# A minibinder against a Bacteroidota NAD(P)-binding protein

The target is an NAD(P)-binding domain-containing protein from Bacteroidota. Its site combines a helical face, a stretch of strand and neighboring loops.

Target sequence: MKTNIQTIAVLGGGGRTGQYLIQQLLNKGLKLRVLLRNPENFQFENPLIEIIKGDAADLHTIRNLLTDCNAVISTIGQRPGEQLIARQATENILKVMSADEIKRYILVAGINIDTPSDQKGQSTLIATNWMKENYPEIQTDRQNAYTLLTQSQADWTMVRVPMIEFSAQKTEIAVDLADCPGQQITAGNIASFLIAQLSDTRFYHKSPFISNI

Starting binder, 65 residues: MSDFELSSSDFEFLLAFMEFDMELNKKGIKNKDLTPEQRKKRKKMKKFAFNYLNIDDDDEDLDFL

Predicted structure:
């Protein structure tokens, strides 16, 4: 049974893409619980936002973050040389979602993750192989996070994005399950698509590629 | 202002860089074996590759728009 989504847990909201997501969520009047490692740099002041200070690797932080939330949206990225975060954050989120009976999980990922539905074209394969060769630990961590999603009971959608242009522009996009259809996407389009997934069931347990047309 | 407005020719150059970079790795050619100009070009293209693969790397002006 679907319920109205009124409170969203947001991870990565302090990042370059996440800021566009926060703005569009606020424009829709949604309540947000936003995880921030460093809240002092966060520029949004809005009564709809509750800030949770902490790290996604900490299970207790994730329990606090997801309290009274109906859905989870994540734009968490990885920095080279820092603790690998994809698997650990996904594991923590899924555990809390199961315990708290939260079903909807929407996340952004790179084009480098492999899925059984893929028919990756040459450009997507080149980028995937470059990642595997230069950053094999990050690649493996991201692939492990995907495996956890597929083994879970969550209604997850993993949105795979190419090169990000950090602008608010919203235009028509292409969506494809087998290969990335284009070279780039605006952060505004990413945010719009993620928010649309809150009520769209077409991509449950799927990993669409999206791009600007 | 976005640093990552990528033309079709810039994208083709990025793909060519990625293939070339993997060939250097296979040959055991390390950063120290490159000229200063080659190292600078490699570093610049690596930042575009990071954006393409959603890796947050430092530091320079490209990451703060």
């Amino acid at each position: 049974m679907k319920t109205n989504i009124q409170t969203i847990a947001v991870l990565g909201g302090g990042g370059r893409t996440g800021q566009y997501l926060i703005q569009q969520l606020l424009n829709k009047g949604l309540k947000l619980r936003v995880l921030l490692r460093n809240p002092e740099n966060f520029q949004f002041e809005n009564p709809l936002i509750e800030i949770i200070k902490g790290d996604a690797a900490d299970l207790h932080t994730i329990r606090n973050l997801l309290t009274d939330c109906n859905a989870v949206i994540s734009t968490i990225g990885q920095r080279p040389g820092e603790q690998l975060i994809a698997r650990q954050a996904t594991e923590n989120i899924l555990k809390v979602m199961s315990a708290d009976e939260i079903k909807r999980y929407i996340l952004v990922a790179g084009i480098n993750i492999d899925t059984p539905s893929d028919q990756k074209g040459q450009s997507t394969l080149i980028a995937t192989n470059w990642m595997k060769e230069n950053y094999p630990e990050i690649q493996t961590d991201r692939q492990n996070a995907y495996t956890l999603l597929t083994q879970s009971q969550a209604d997850w959608t993993m949105v795979r994005v190419p090169m990000i242009e950090f602008s608010a522009q919203k235009t028509e996009i292409a969506v494809d399950l087998a290969d990335c259809p284009g070279q780039q996407i605006t952060a505004g389009n990413i945010a719009s698509f993620l928010i649309a997934q809150l009520s769209d069931t077409r991509f449950y347990h799927k990993s669409p590629f999206i791009s600007n047309i | 202002m976005s640093d990552f407005e990528l033309s079709s020719s810039d994208f083709e150059f990025l793909l060519a860089f990625m293939e070339f970079d993997m060939e250097l790795n296979k040959k055991g050619i390390k950063n120290k074996d490159l000229t200063p100009e080659q190292r600078k070009k490699r570093k610049k293209m690596k930042k575009f590759a990071f954006n393409y693969l959603n890796i947050d790397d430092d530091d320079e002006d490209l990451d703060f728009l």

All structures and outcomes here are computed by a structural model, so they are plausible but untested. Every replacement is in the binder, and each step is built on and compared with the best design so far.

## The two helices and their flanking loops

What happens with the loop replacements L6M and D58E? Computed binding is essentially unchanged, and neither is kept. Methionine lies against the target's Met163 as leucine did, and either acid only grazes the target's Arg79.

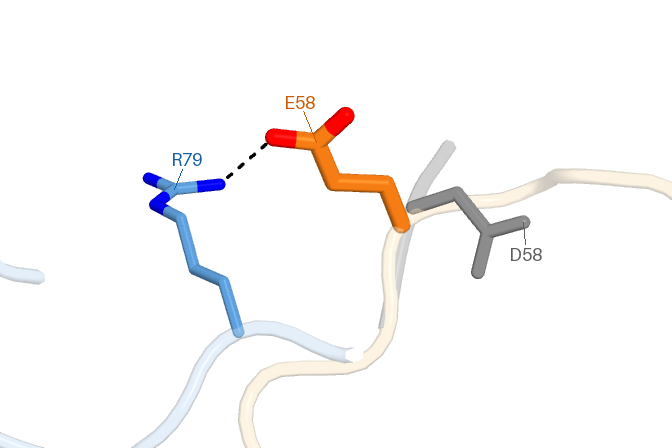
D58E beside the target's Arg79, with the old side chain gray, the new one orange and target residues blue. Only one of the repeated predictions is pictured each time, with dashes for its possible hydrogen bonds; the text goes by what most predictions agree on, which may be fewer bonds.

How does L53W, in helix 2, fare? It ranks lower and is dropped. Leu53 nestles against the target's Ala127, Trp130 and Met131, whereas tryptophan retains only Ala127. The binder moves, and its Tyr52 leaves the target's Ile111 and Pro162. The larger ring probably does not fit this hydrophobic patch.

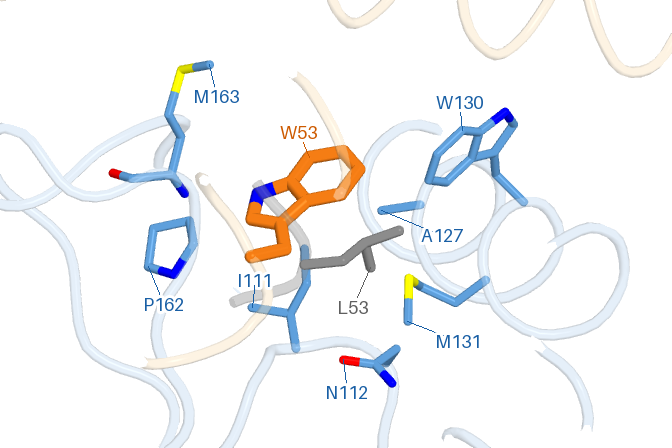
L53W with the target's Ala127, Trp130 and Met131.

What about M22K and L53D in the helices, plus F64Y in the tail? The predicted loss is large, and the model cannot place the binder reliably. Met22 and Leu53 both lay against the target's Trp130, so charges there are plausibly costly, though no single replacement can be blamed.

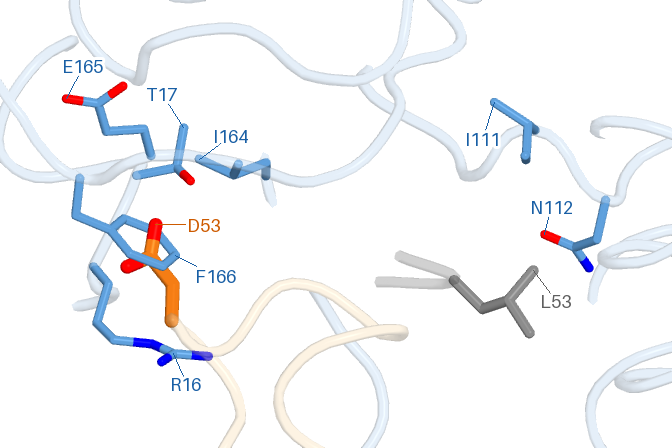
L53D laid onto the earlier design's pose, with target residues including Arg16, Ile111 and Asn112.

What do L15V and K26L do to helix 1? Computed binding goes down, so both are discarded. Leu15 reaches the target's Ser123 and Ile126, but the shorter valine reaches only Ile126, which the binder's Met18 also stops touching. Position 26 has no lasting contact either way, making lost reach at 15 the likelier cause.

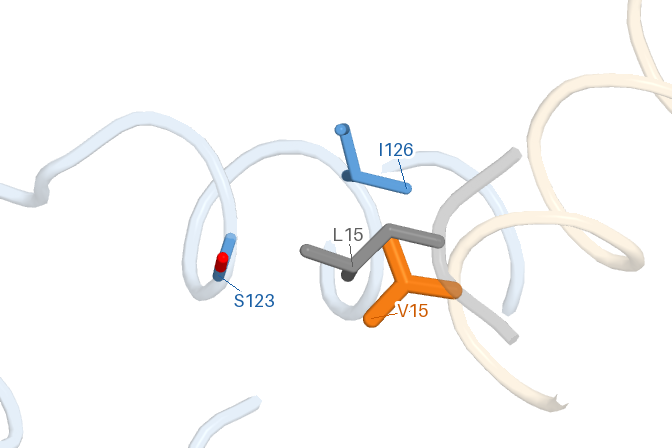
L15V with the target's Ser123 and Ile126.

How do L6I in the N-terminal loop and F11L in helix 1 compare? The modelled interaction gets weaker, and the pair is dropped. Ile6 still meets the target's Met163. Position 11 keeps the target's Gln183 but trades Ser123 for Met163, so leucine may cover this surface less well than the ring.

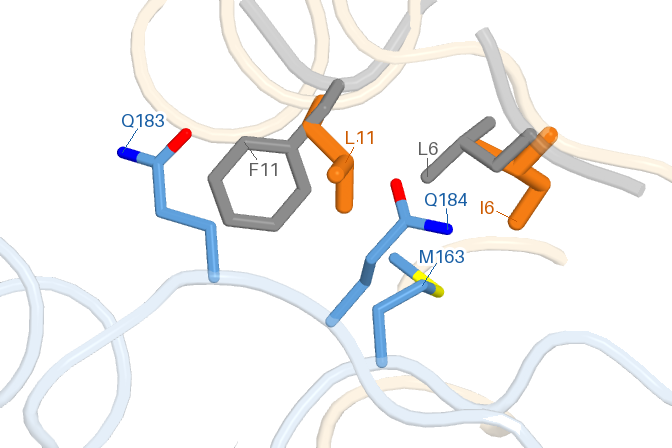
L6I and F11L with the target's Met163, Gln183 and Gln184, the old binder laid onto the new pose.

What follows from I55L, just after helix 2? The design ranks level and is not adopted. The side chain moves from the target's Met131 to Val108, an exchange of hydrophobic partners. The binder's Asn54 gains hydrogen bonds while its Tyr52 loses the target's Ile111, changes that may offset each other.

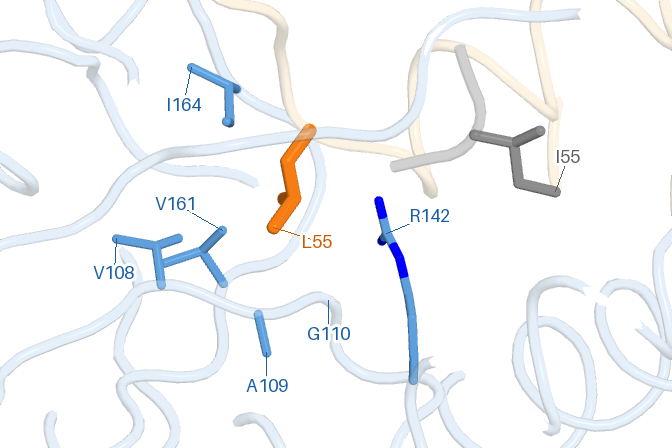
I55L with target residues including Val108 and Arg142, the old binder laid onto the new pose.

## Around the target's Trp130

What comes of N25K and F50L in the helices, with D58K in the tail? They bring a predicted gain, and all are carried forward. Asn25 merely rested against the target's Glu133, while Lys25 hydrogen-bonds to its backbone. Leu50 keeps the target's Tyr135 and swaps Pro80 for Trp130. Lys58 has no stable partner. A firmer hold around Trp130 may explain the gain, but the credit belongs to the group.

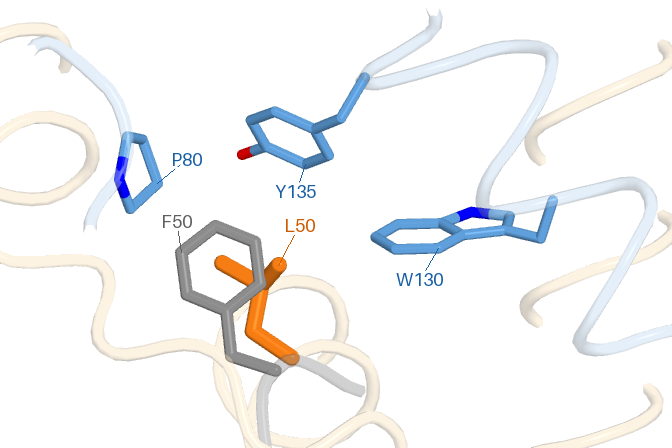
F50L with the target's Pro80, Trp130 and Tyr135.

And K46R, in helix 2? It is predicted to stabilize the complex and joins the best design so far. The binder settles differently, with arginine still against the target's Trp130 and now hydrogen-bonding to Asn134. The charge is the same, so the broad guanidinium group, with its extra donors, probably makes the difference.

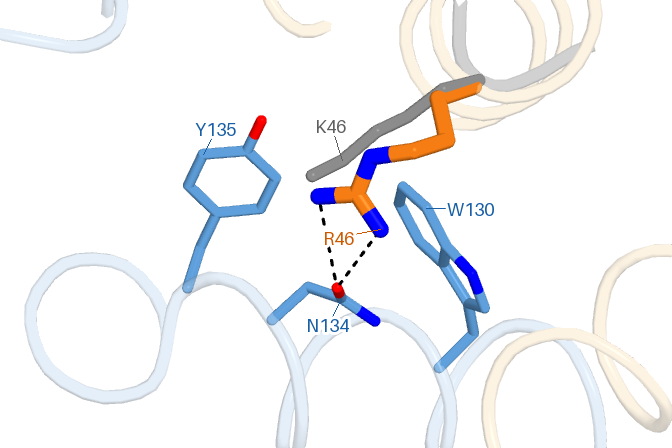
K46R with the target's Trp130, Asn134 and Tyr135.

What if F4Y accompanies the reversions L50F and K58D? The design ranks lower and is set aside. Tyr4 meets the target's Glu165, Phe50 keeps leucine's partners, and Asp58 forms a salt bridge with the target's Arg79. However, the binder repositions, losing Asn54's hydrogen bond to the target's Ile164 and Asp56's salt bridge to the target's Arg16. These losses may outweigh the local gains.

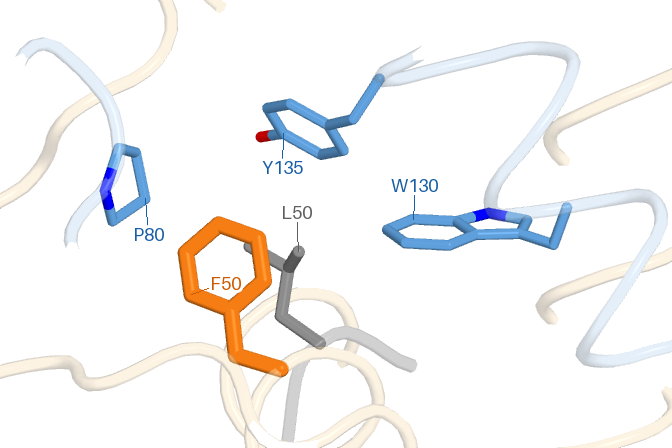
L50F with the target's Pro80, Trp130 and Tyr135.

## The N-terminal segment and the binder's core contacts

What is the effect of E5K and S8D, near the N-terminus? Computed binding goes up, and both are retained. Glu5 only brushed the target's Gln184, whereas Lys5 lies against the target's Glu165, plausibly helped by the opposite charge. Asp8 turns a glancing contact with the target's Gln183 into a hydrogen bond, and the binder's Leu6 backbone now bonds to Gln183 too.

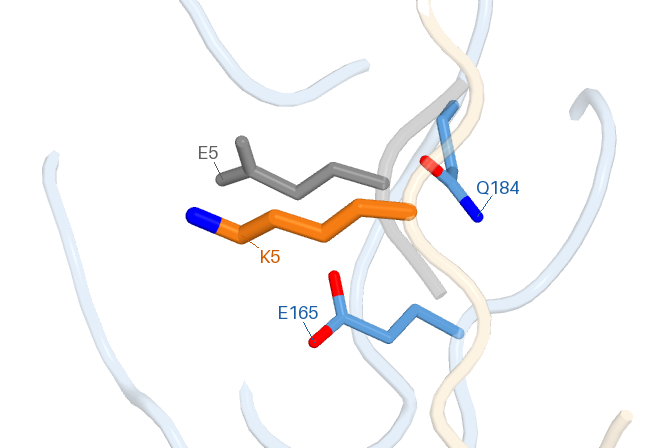
E5K with the target's Glu165 and Gln184.

How do the loop replacements F4Y, N54G and I55L perform? They give a predicted loss and are dropped. Tyr4 loses phenylalanine's contact with the target's Met163. Glycine gives up Asn54's hydrogen bonds to the backbone of the target's Pro162 and Ile164, and Leu55 keeps the target's Met131 but not Pro80. Since I55L alone was neutral earlier, the other two are likelier causes.

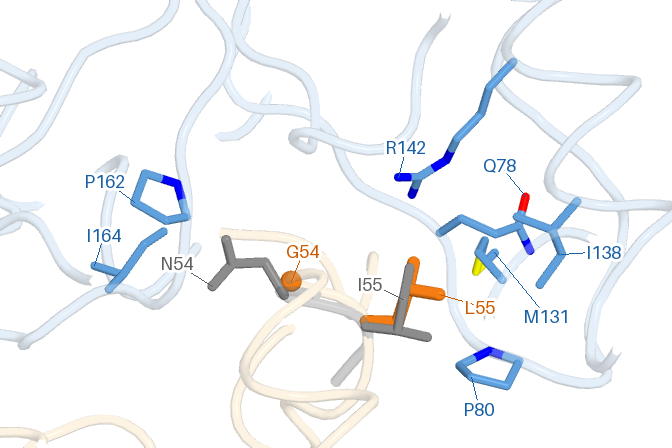
I55L and N54G with the target's Pro80, Met131, Pro162 and Ile164.

What happens when M18H in helix 1 joins D59E and L62F in the tail? The design ranks far lower, with no dependable placement on the target. Met18 lay against the target's Ile126, Ala127 and Trp130, where a rigid, polar histidine may fit poorly. Leu62 touched the target's Gly14 and Asp59 skimmed Arg79, so the tail could also contribute.

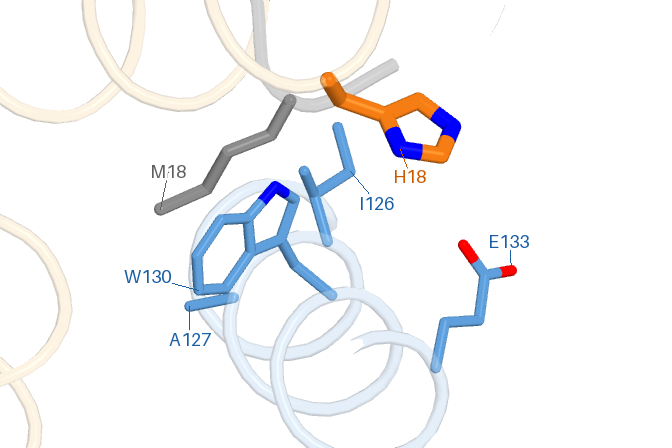
M18H with the target's Ile126, Ala127, Trp130 and Glu133.

What about E19L in helix 1 together with I55L? The modelled interaction holds steady, and neither is kept. Position 19 still touches the target's Ile126, and position 55 its Pro80 and Met131. Glutamate's carbon chain may already supply the contact that leucine offers.

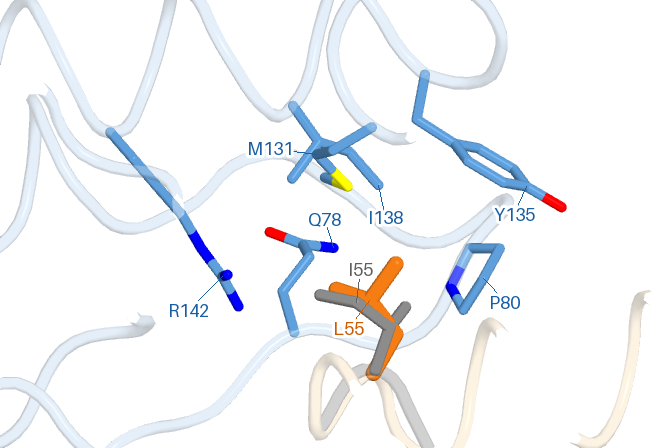
I55L with target residues including Pro80 and Met131.

## The end of helix 2 and the C-terminal tail

How does the aromatic set L53F, D59Y and E60Y fare? It is predicted to destabilize the complex greatly and is discarded. Phe53 keeps leucine's partners, while the tyrosines reach the target's Pro80, Tyr135 and Ile138. Yet the binder moves, and its Phe4 and Leu6 lose backbone hydrogen bonds to the target's Gln184 and Gln183, respectively. The added bulk may pull the N-terminal loop out of place.

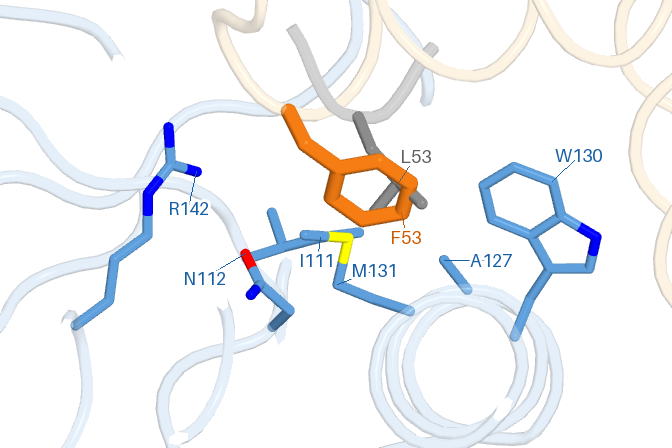
L53F with the target's Asn112, Ala127, Trp130 and Met131.

What do F4N and L6D in the N-terminal loop do alongside E60W in the tail? The modelled interaction weakens, so none is kept. Trp60 engages the target's Arg16 and Arg79, but Asn4 and Asp6 lose hold of its Met163, Gln183 and Gln184. Hydrophobic side chains probably seat this loop so that its backbone can form hydrogen bonds.

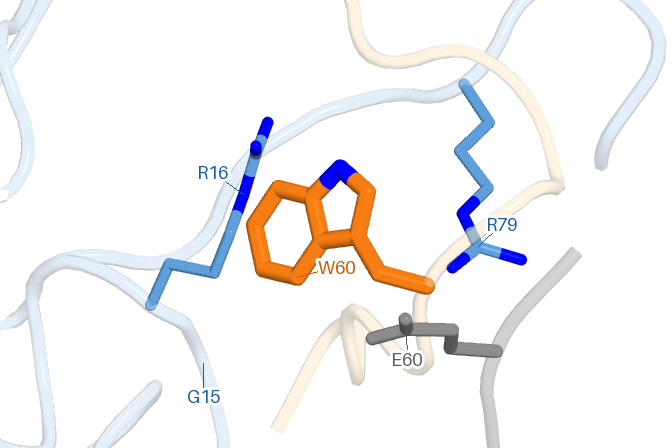
E60W with the target's Gly15, Arg16 and Arg79.

And N51A in helix 2, with K58T in the tail? Computed binding stays about level, and the best design so far stands. Ala51 still touches the target's Met163, and Thr58 meets Arg79 more fully. The binder's Tyr52 loses its backbone hydrogen bond to Met163, and its Asn54 switches from the target's Ile164 to Val161, apparently at little net cost.

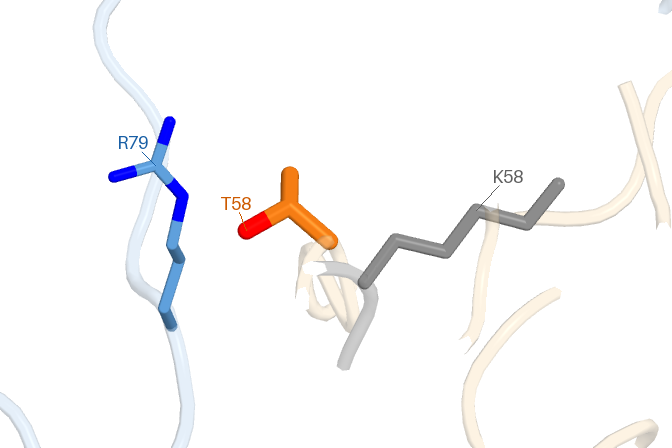
K58T beside the target's Arg79.

What results from the loop replacements F4D, N54V and D56M? The predicted loss is large, and the set is dropped. Asp4 leaves the target's Met163. Val54 finds nonpolar contacts with the target's Val161 and Ile164 but cannot supply asparagine's side-chain hydrogen bonds, and Met56 forfeits the salt bridge to the target's Arg16. Any of these could contribute.

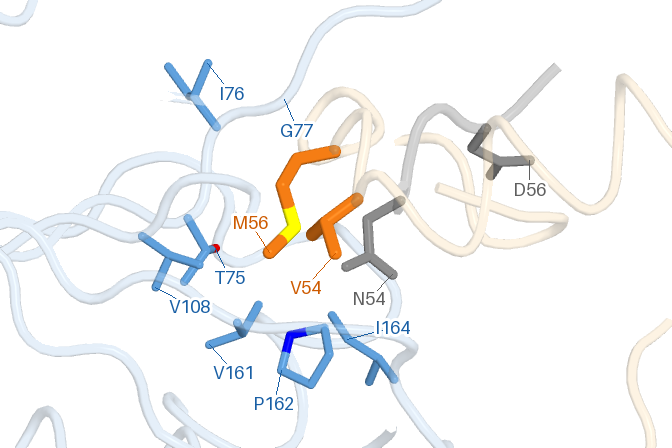
N54V and D56M with target residues including Val161, Pro162 and Ile164.

## What this target wants

The best design overall ranks far higher than the start and has a confidently predicted interface. It carries E5K, S8D, N25K, K46R, F50L and D58K.

Final binder: MSDFKLSDSDFEFLLAFMEFDMELKKKGIKNKDLTPEQRKKRKKMRKFALNYLNIDDKDEDLDFL

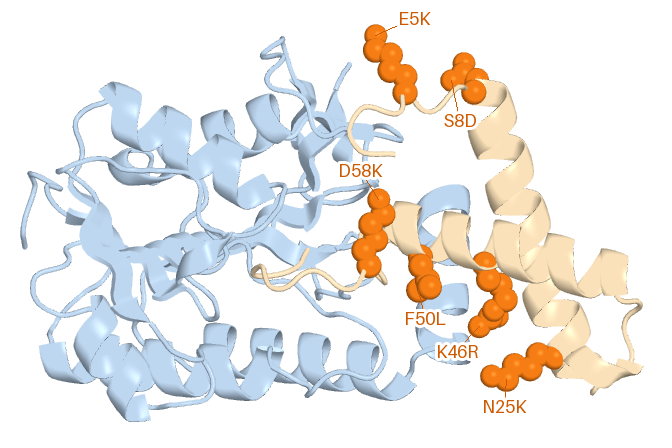
The final complex, target pale blue and binder pale orange, with side chains that differ from the start as orange spheres.

The predictions favor hydrophobic cover for the target's Ile126, Ala127, Trp130 and Met131, supplied by the binder's Leu15, Met18, Met22, Leu50 and Leu53. At the rim they favor long basic side chains: Arg46 for the target's Asn134 and, on less direct evidence, Lys25 for its Glu133.

Along the target's Met163, Glu165, Gln183 and Gln184, they favor the binder's hydrophobic Phe4, Leu6, Phe11 and Tyr52, with the pair Lys5 and Asp8. The binder's Asn54 offers hydrogen bonds to the target's backbone, and its Asp56 pairs with the target's Arg16. Binder positions 19, 51, 55 and 58 appear more tolerant.

The predictions argue against aromatic bulk or charge at binder position 53, polar residues at 4, 6, 18 and 22, smaller side chains at 11 and 15, and losing the amide at 54. Apart from L53W, these warnings rest on combined replacements and remain inferences.